# Mutating an antibody Fv against an Ancylobacter DUF1488 domain-containing protein

Target, the DUF1488 domain-containing protein: MVLHHSAMPADDLPDSREIRFRLRGDKDLITCLVGWDVLDRLGDSEAASRADRLARFEEHRTGIEAAAMRKIDTSGAPDGVLRLKAADILQQ

Starting Fv: VH: EVQLQESGAELVRPGTSVKMSCKAAGYTFTAYGIGWVKQRPGHGLEWIGDILPANGVTNYNEKFKGKATLTADTSSSTAYMQLSSLTSEDSALYYCARIDPELGYSFGYWGQGTLVTVSA VL: DIVMTQSPASLSASVGETVTITCRASENIVNKLTWYQQKQGKSPQLLVYNAKNLGEGVPSRFSGSGSGTQFSLKINSLQPEDFGSYYCQHNLLYPFTFGTGTKLEIK

The predicted pose of the binder on its target:
Amino acid sequence: MVLHHSAMPADDLPDSREIRFRLRGDKDLITCLVGWDVLDRLGDSEAASRADRLARFEEHRTGIEAAAMRKIDTSGAPDGVLRLKAADILQQ
Amino acid sequence: EVQLQESGAELVRPGTSVKMSCKAAGYTFTAYGIGWVKQRPGHGLEWIGDILPANGVTNYNEKFKGKATLTADTSSSTAYMQLSSLTSEDSALYYCARIDPELGYSFGYWGQGTLVTVSA
Amino acid sequence: DIVMTQSPASLSASVGETVTITCRASENIVNKLTWYQQKQGKSPQLLVYNAKNLGEGVPSRFSGSGSGTQFSLKINSLQPEDFGSYYCQHNLLYPFTFGTGTKLEIK
Repeated sequence: MVLHHSAMPADDLPDSREIRFRLRGDKDLITCLVGWDVLDRLGDSEAASRADRLARFEEHRTGIEAAAMRKIDTSGAPDGVLRLKAADILQQ
Repeated sequence: EVQLQESGAELVRPGTSVKMSCKAAGYTFTAYGIGWVKQRPGHGLEWIGDILPANGVTNYNEKFKGKATLTADTSSSTAYMQLSSLTSEDSALYYCARIDPELGYSFGYWGQGTLVTVSA
Repeated sequence: DIVMTQSPASLSASVGETVTITCRASENIVNKLTWYQQKQGKSPQLLVYNAKNLGEGVPSRFSGSGSGTQFSLKINSLQPEDFGSYYCQHNLLYPFTFGTGTKLEIK
């Protein structure tokens, strides 16, 4: 499956404490979710605001998207949703 | 060629509603988001909100919640904005624009604008 | 909301001069800043996206710089077609607010 950037920017979801971004396949949109806790670990601190959290996401976006693409390749995205865990992004 | 054709100017009375259209051509309508922007003389540009026609999901500037309603019709490749409970503050030029992921989610293509005049 | 402040509000310059317009964000927006040009009576047009990347067909005399909270648009060797209004906009956190605008007038 060839994946592209989503049609819309990433968004911070306070109710679920996640950041949502989407990847676009040939015929599908895949909703990707990364928890606030993962972003806090990437920055080694709790984000001070929603803007700081999205800024941190944007600073790490290439790595987060690459991790999402790898996970889709190995495990698929049932129901068009992928949840990223710290292990998916922070591997060495 | 990407084109966004907006509907014609509207002269309307306070307290009424108006619905304007933004017809897309030259690209796959469902592959891109559409944003809406207000321009009043002396007030610059204001971001109203956006919509992804593929799934109908909207995002609104809180200032325009309850004022603006964004919809899209994928069968006609047309996005719509309805403004309700019109006042003189709503007299403005209203643009639609395509959100371009390859341009950092900037507005890469703009409609020509719909002039709304609210007059007693 | 992230507030975008442009400076100056208006600017007069002669053809051939170099001008710089600034934009400040109230919070860190990384590089999520766009510059638009609006000529009188026309729709806005994209000039620069992601702070530094020129849009399609934009002359190389335009350049964007900055990151975080401080951004600039530079116009080298000003041409008659460059006068009009310039707006910055961020697209980091909804709502995606515009700057206050800069009107560039030719002397």

The site combined a loop at Ser6–Pro9, neighbouring strands, and a helix bearing Arg50, Ala51, Leu54, Ala55 and Glu58. Initially, VH mainly met the loop and VL mainly the helix. Binder residues below carry VH or VL, numbered sequentially along each chain; unlabelled residues are the target's.

All structures and binding effects here were computed, and none was measured. Each round mutated the working design, meaning the best one so far.

## 1. VL Leu93→Gln

VL Leu93, in CDR-L3, lay against Arg50, Ala51 and Leu54. Engineered into the starting design, the mutation loosened predicted binding and was dropped. The variant could not be placed reliably on the target, leaving its contacts and the cause uncertain.

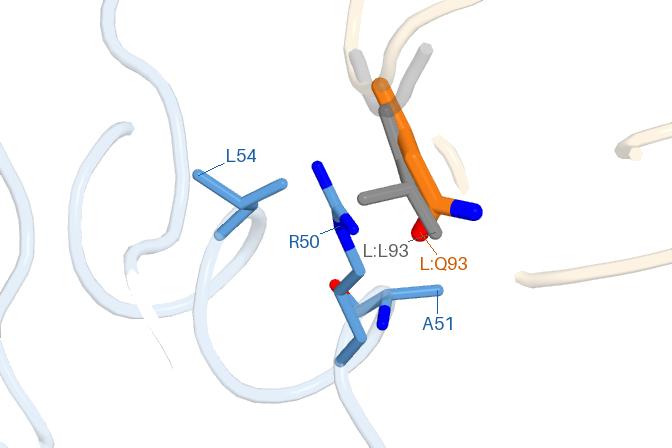
VL Leu93→Gln beside Arg50, Ala51 and Leu54, with the old side chain gray, the new one orange and target residues blue. These views use one predicted model apiece and draw its polar contacts as dashes; the text follows the consensus of the predictions, so the two can differ.

## 2. VH Pro101→Ser

VH Pro101, in CDR-H3, rested on Ser6 and Ala7. With serine in place, predicted binding fell, so proline stayed. Serine only grazed His5, Ser6 and Ala7. Proline's ring probably supplied both a snug surface and a stiffer backbone.

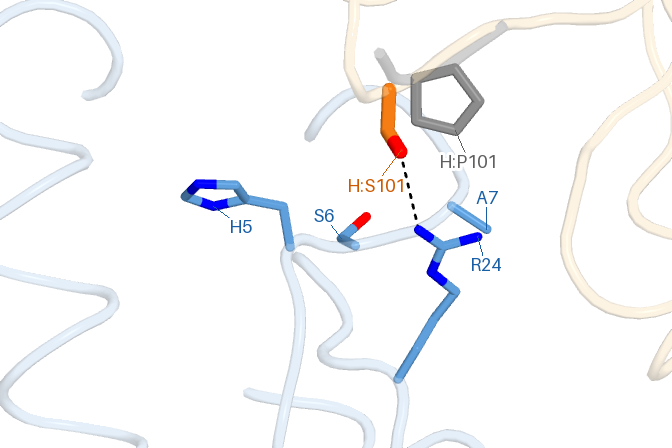
VH Pro101→Ser near His5, Ser6 and Ala7.

## 3. VH Tyr105→Ser and VL Asn28→Ser

VH Tyr105, in CDR-H3, covered Ser6 through Pro9 and hydrogen-bonded to the Ser6 backbone. VL Asn28, in CDR-L1, brushed Ala51, Ala55 and Glu59.

Carrying both serines, the binder was predicted to bind far worse than the working design, and both were discarded. No trustworthy pose emerged. Losing the large ring was the likelier cause, though the pair could not be separated.

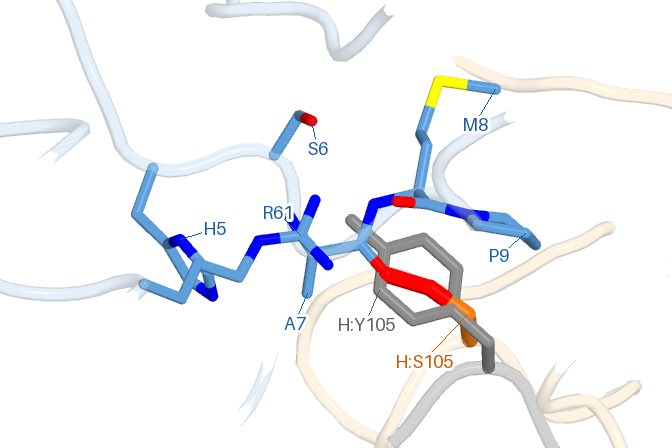
VH Tyr105→Ser beside Ser6, Ala7, Met8 and Pro9.

## 4. VH Tyr105→Phe

This mutation removed only the hydroxyl from the ring that covered Ser6–Pro9 and bonded to Ser6. Basically, it pushed predicted binding sharply upward, giving a new working design.

Phenylalanine kept the loop packing and also met Arg61, although the Ser6 bond disappeared. Burying a hydroxyl means stripping away its water, which may have cost more than the bond repaid. Elsewhere, VL Glu27 lost both a hydrogen bond to Ser49 and an unfavorable approach to the like-charged Asp52.

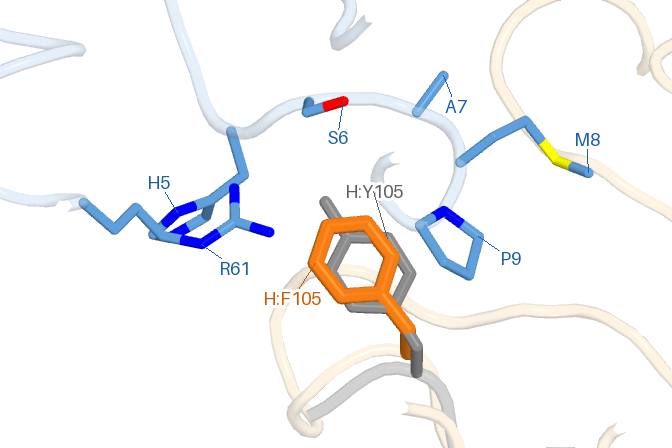
VH Tyr105→Phe among Ser6, Ala7, Met8, Pro9 and Arg61.

## 5. VL Asn91→Gln and VL Leu93→Gln

In CDR-L3, VL Asn91 had no persistent target contact, while VL Leu93 sat on Arg50, Ala51 and Leu54. The variant's predicted affinity came out far behind the working design's, and it was set aside.

VL Gln91 stayed off the target. VL Gln93 retained leucine's partners and added a hydrogen bond to the Ala51 backbone, so the contacts did not explain the loss.

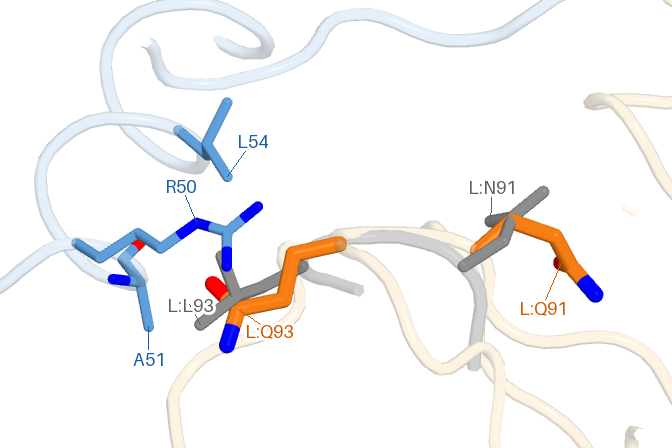
VL Leu93→Gln and VL Asn91→Gln, with Arg50, Ala51 and Leu54.

## 6. VH Tyr32→Ile and VH Asn59→Leu

VH Tyr32, in CDR-H1, skimmed Arg24, and VH Asn59, in CDR-H2, skimmed Met8 and Asp11. Taken together, the mutations were expected to bind the target much less tightly, and neither was kept.

VH Ile32 still grazed Arg24, VH Leu59 lost contact, and VH Ile99 came off Met8. Leucine cannot hydrogen-bond through its side chain to an aspartate, but either mutation could have disturbed the packing around Met8.

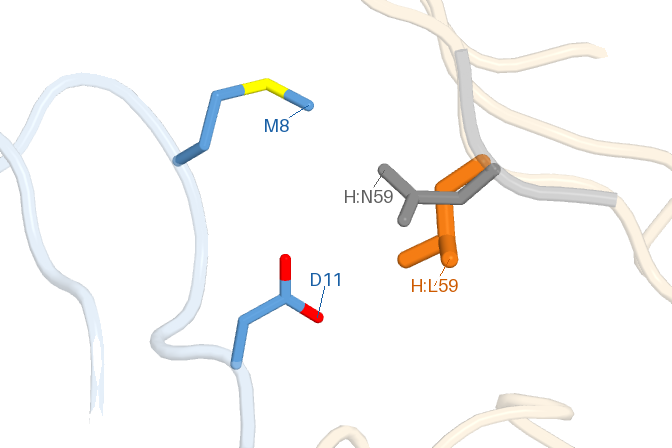
VH Asn59→Leu near Met8 and Asp11.

## 7. VH Asn55→Asp and VL Asn91→Gln

VH Asn55, in CDR-H2, lightly touched Arg22; VL Asn91 made no steady contact. Engineered into the working design, the pair tightened predicted binding, and both were carried forward.

VH Asp55 formed a salt bridge with Arg22 and packed against Leu29, while VH Phe105 slipped off Ala7. VL Gln91 remained clear of the target. A negative charge facing an arginine-rich strand surface was the plausible benefit, though this round did not isolate it.

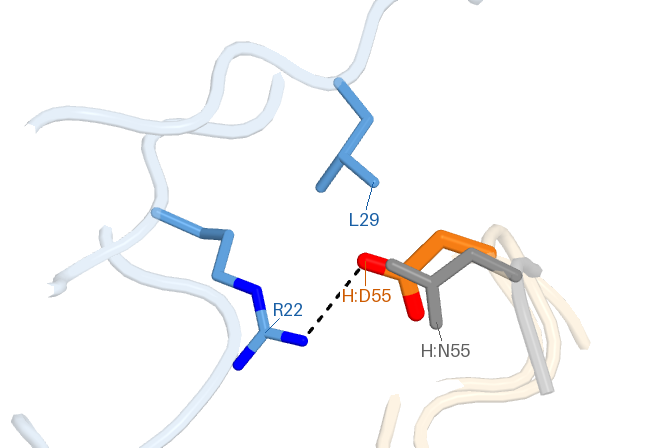
VH Asn55→Asp beside Arg22 and Leu29.

## 8. VH Val57→Pro and VL Leu93→Tyr

VH Val57, in CDR-H2, brushed Arg20 and Arg22, and VL Leu93 contacted Arg50, Ala51 and Leu54. With both mutations in place, predicted binding fell steeply, so they were dropped.

VH Pro57 packed on Arg22, but VH Asp55 lost its salt bridge and its Leu29 contact. VL Tyr93 kept Arg50 and Leu54 but missed Ala51. Proline may have bent CDR-H2, or tyrosine may have fitted the helix poorly.

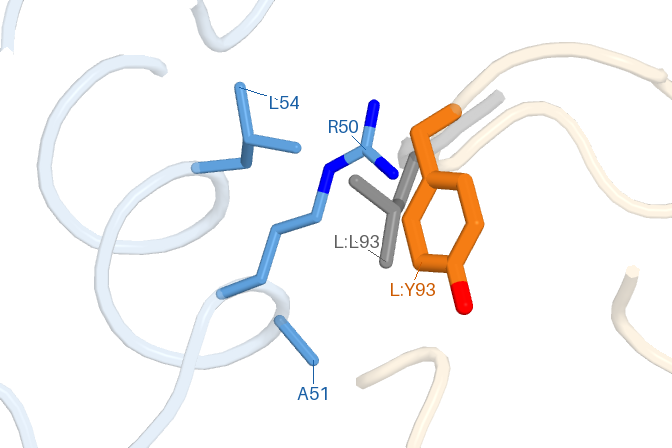
VL Leu93→Tyr against Arg50, Ala51 and Leu54.

## 9. VH Phe105→Tyr and VL Leu92→Phe

VH Phe105 touched Ser6, Met8, Pro9 and Arg61, while VL Leu92, in CDR-L3, lay on Ala51, Leu54 and Ala55. Carrying this pair, the binder was predicted to bind far worse, and the working design stood.

VH Tyr105 hydrogen-bonded to Arg61 and the Ser6 backbone. VL Phe92 kept leucine's partners, though VL Glu27 left Ala51. The result agreed with round 4, where the hydroxyl's bonding did not pay, but extra bulk against the helix may also have hurt.

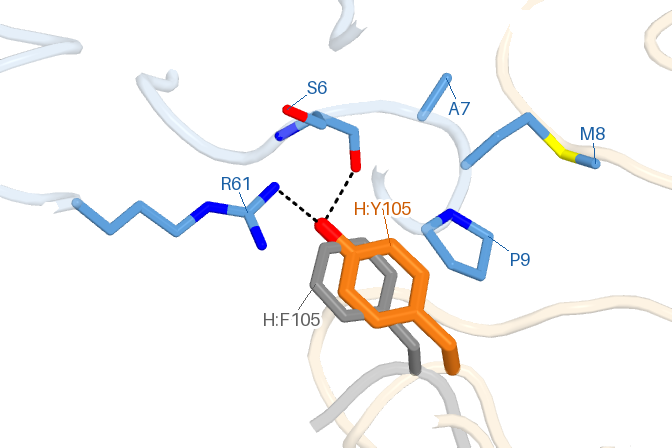
VH Phe105→Tyr with Ser6, Met8, Pro9 and Arg61.

## 10. VH Asp50→Pro and VH Pro101→Leu

VH Asp50, in CDR-H2, packed against Met8, and VH Pro101 against Ser6 and Ala7. The two mutations pushed predicted binding a long way downward and were discarded.

VH Pro50 still met Met8, while VH Leu101 shifted to His5 and Ser6. VL Tyr94 gained Pro9, but VL Glu27 again approached Asp52. Adding one proline and removing another could have reshaped both CDRs.

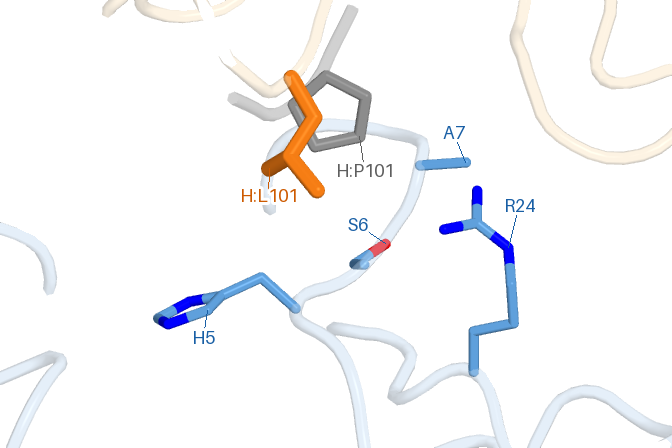
VH Pro101→Leu near His5, Ser6 and Ala7.

## 11. VL Asn28→Asp and VL Tyr94→Gly

VL Asn28 grazed Ala55, and VL Tyr94, in CDR-L3, rested on Asp11. Set against the working design, the variant's computed affinity came out behind, so it was not kept.

Neither new residue held a target contact. Glycine removed an entire aromatic side chain, the simplest explanation, although aspartate also added negative charge near an acidic stretch of helix.

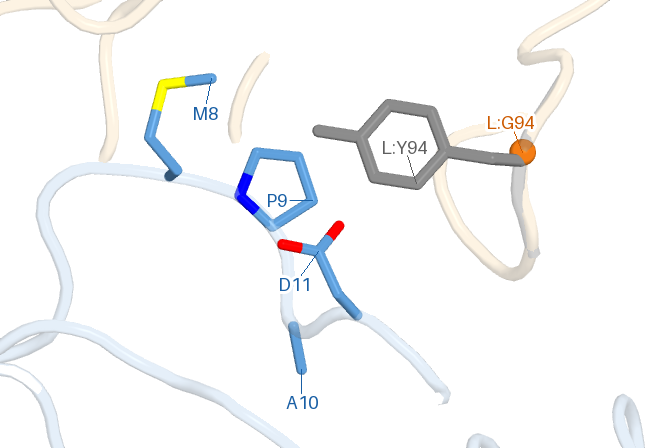
VL Tyr94→Gly beside Pro9, Ala10 and Asp11.

## 12. VL Leu93→Gln

The leucine on Arg50, Ala51 and Leu54 was replaced again, now with VH Asp55 and VL Gln91 present. Taken alone, the mutation was predicted to leave binding about as tight as before, and leucine was retained.

Glutamine kept those contacts and bonded to the Ala51 backbone. This variant differed from round 5's only by VH Asp55, suggesting that the salt bridge helped and that glutamine's cost depended on the rest of the interface.

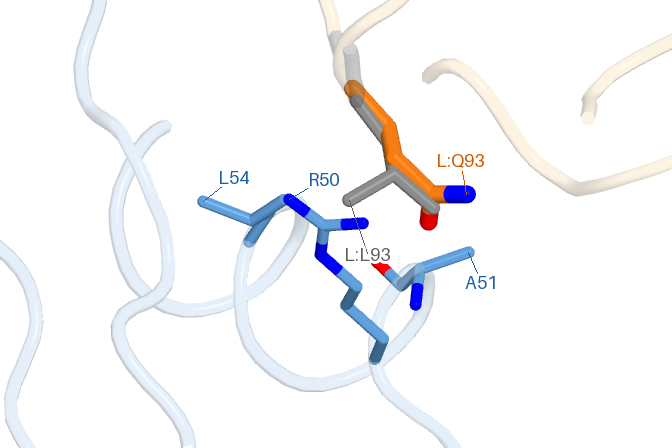
VL Leu93→Gln alongside Arg50, Ala51 and Leu54.

## 13. VH Gly33→Ala and VH Ala54→Gly

VH Gly33, in CDR-H1, lay just within reach of Ala7 and Met8; VH Ala54, in CDR-H2, brushed Arg24 and Leu29. Engineered into the working design, the pair loosened predicted binding and was dropped.

VH Ala33 grazed Met8 and VH Gly54 lost contact. VH Asp50 and VH Ile99 left Met8, VH Val57 met it, and VH Asp55 switched from Arg22 to Arg24. The added methyl may have crowded Met8, or the glycine may have slackened CDR-H2.

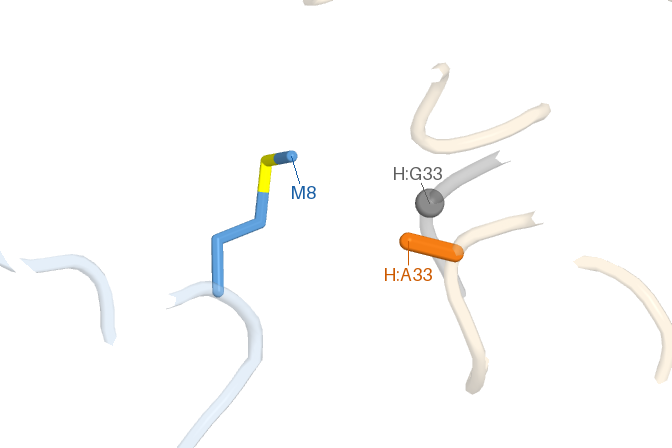
VH Gly33→Ala next to Met8.

## 14. VH Phe105→Leu and VL Leu93→Met

VH Phe105 spanned Ser6, Met8, Pro9 and Arg61, and VL Leu93 sat on Arg50, Ala51 and Leu54. With these mutations in place, modelled binding fell, and neither was adopted.

VL Met93 preserved the helix contacts. VH Leu105 touched Ala7, Met8 and Pro9 but missed Ser6 and Arg61, and CDR-H2 lost the Arg22 salt bridge along with packing on Met8 and Leu29. Leucine was probably too small to replace the ring, though methionine might have contributed.

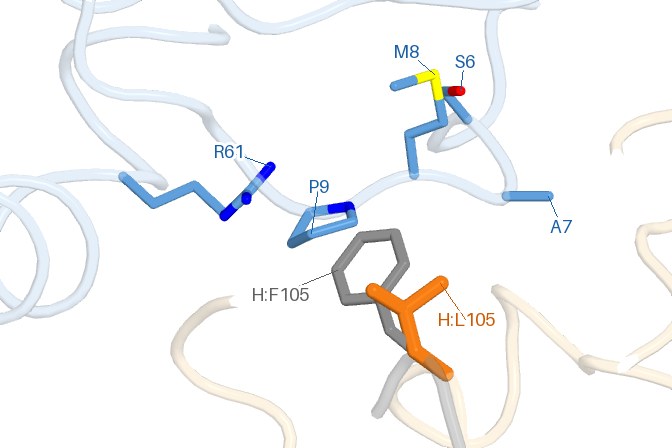
VH Phe105→Leu among Ser6, Ala7, Met8, Pro9 and Arg61.

## 15. VH Ile51→Leu

VH Ile51, in CDR-H2, had only marginal contact with Met8. Carrying leucine, the binder was predicted to bind like the working design, which stayed unchanged. Leucine made no lasting target contact, so this similar-sized swap presumably had little to disturb.

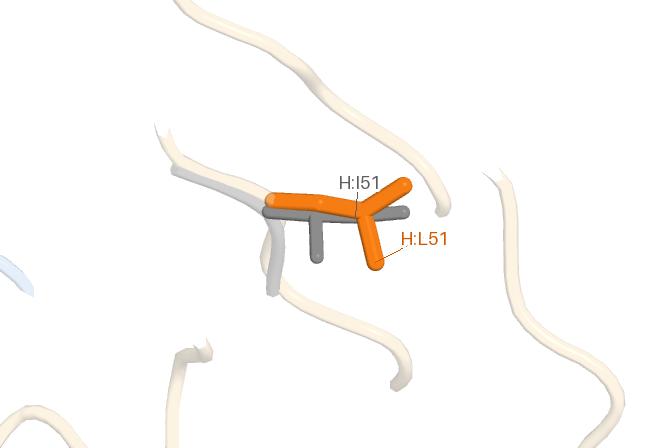
VH Ile51→Leu, with no target residue close enough to draw.

## 16. VH Ala31→Tyr and VL Asn28→Pro

VH Ala31, in CDR-H1, skimmed Ala7 and Arg24, and VL Asn28 skimmed Ala55. Basically, the pair pushed predicted binding upward, and both joined the working design.

VH Tyr31 packed against Arg24 and Asp26 and hydrogen-bonded to the Asp26 backbone, apparently reaching surface that alanine could not. VL Pro28 had no steady target contact but might have stiffened CDR-L1, so the credit remained undivided.

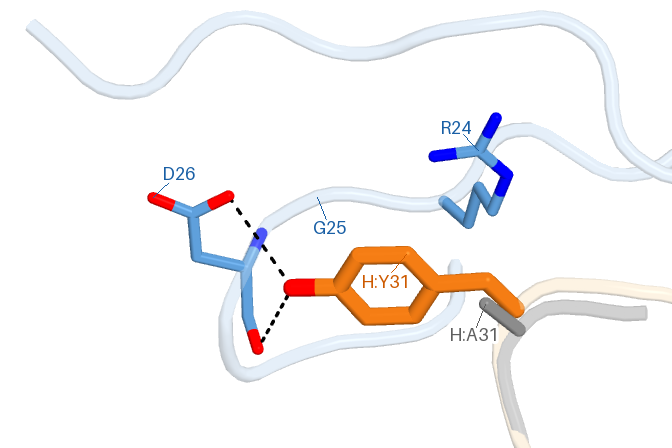
VH Ala31→Tyr beside Arg24, Gly25 and Asp26.

## 17. VH Ala54→Gly and VL Leu92→Thr

VH Ala54 brushed Leu29, while VL Leu92 packed on Ala51, Leu54 and Ala55. The variant's predicted affinity came out far behind, and both mutations were discarded.

VH Gly54 still grazed Leu29, but VL Thr92 scarcely reached Ala51 and Leu54. VH Asn59 lost a hydrogen bond to Asp11. New links from VH Glu102 to Arg24 and from VH Tyr31 to the Gly25 backbone did not compensate. Short, polar threonine probably left the hydrophobic patch poorly covered, although the glycine had also appeared in round 13's loss.

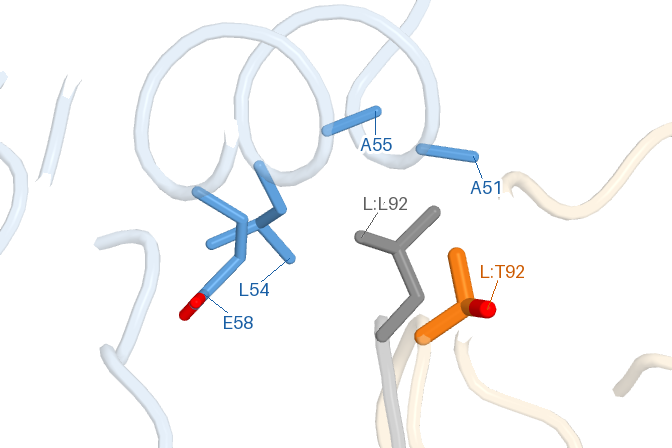
VL Leu92→Thr facing Ala51, Leu54 and Ala55.

## The best design and what the target wants

The round 16 design was best overall, with a confidently modelled interface and much stronger predicted binding than the start. It carried VH Ala31→Tyr, VH Asn55→Asp, VH Tyr105→Phe, VL Asn28→Pro and VL Asn91→Gln.

Final Fv: VH: EVQLQESGAELVRPGTSVKMSCKAAGYTFTYYGIGWVKQRPGHGLEWIGDILPADGVTNYNEKFKGKATLTADTSSSTAYMQLSSLTSEDSALYYCARIDPELGFSFGYWGQGTLVTVSA VL: DIVMTQSPASLSASVGETVTITCRASEPIVNKLTWYQQKQGKSPQLLVYNAKNLGEGVPSRFSGSGSGTQFSLKINSLQPEDFGSYYCQHQLLYPFTFGTGTKLEIK

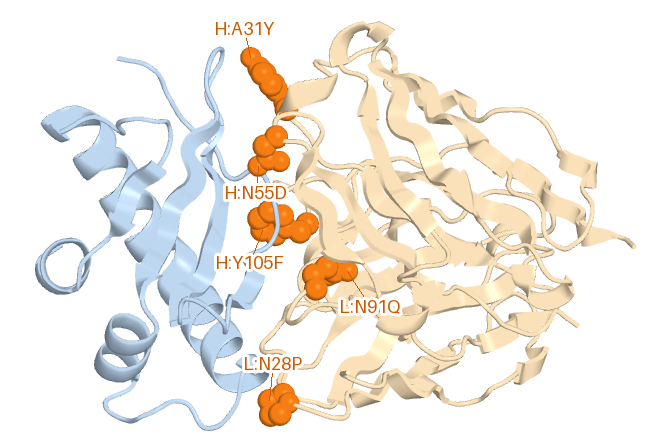
The final complex, with the target pale blue, the binder pale orange and side chains differing from the start as orange spheres.

On the Ser6–Pro9 loop, the predictions favored close, largely nonpolar packing. Phenylalanine at VH 105 was the clearest individual gain, supported by VH Pro101, with VH Asp50, VH Leu52 and VH Ile99 around Met8, and VL Tyr94 and VL Phe96 on Pro9.

On the helix, they favored medium-sized hydrophobic side chains at VL 92 and VL 93, with leucine unbeaten at both, and VL Lys32 paired with Glu58. Around the edges, the best model used an acid at VH 55 for Arg22, tyrosine at VH 31 for Arg24 and Asp26, and polar VH Asn59 for Asp11.

The predictions argued against restoring the hydroxyl at VH 105 or replacing VH Pro101. More tentatively, since these mutations came in pairs, they discouraged shrinking VH 105, VL 92 or VL 94, crowding Met8, and putting proline or glycine into CDR-H2. An extra hydrogen bond was not enough by itself to improve predicted binding.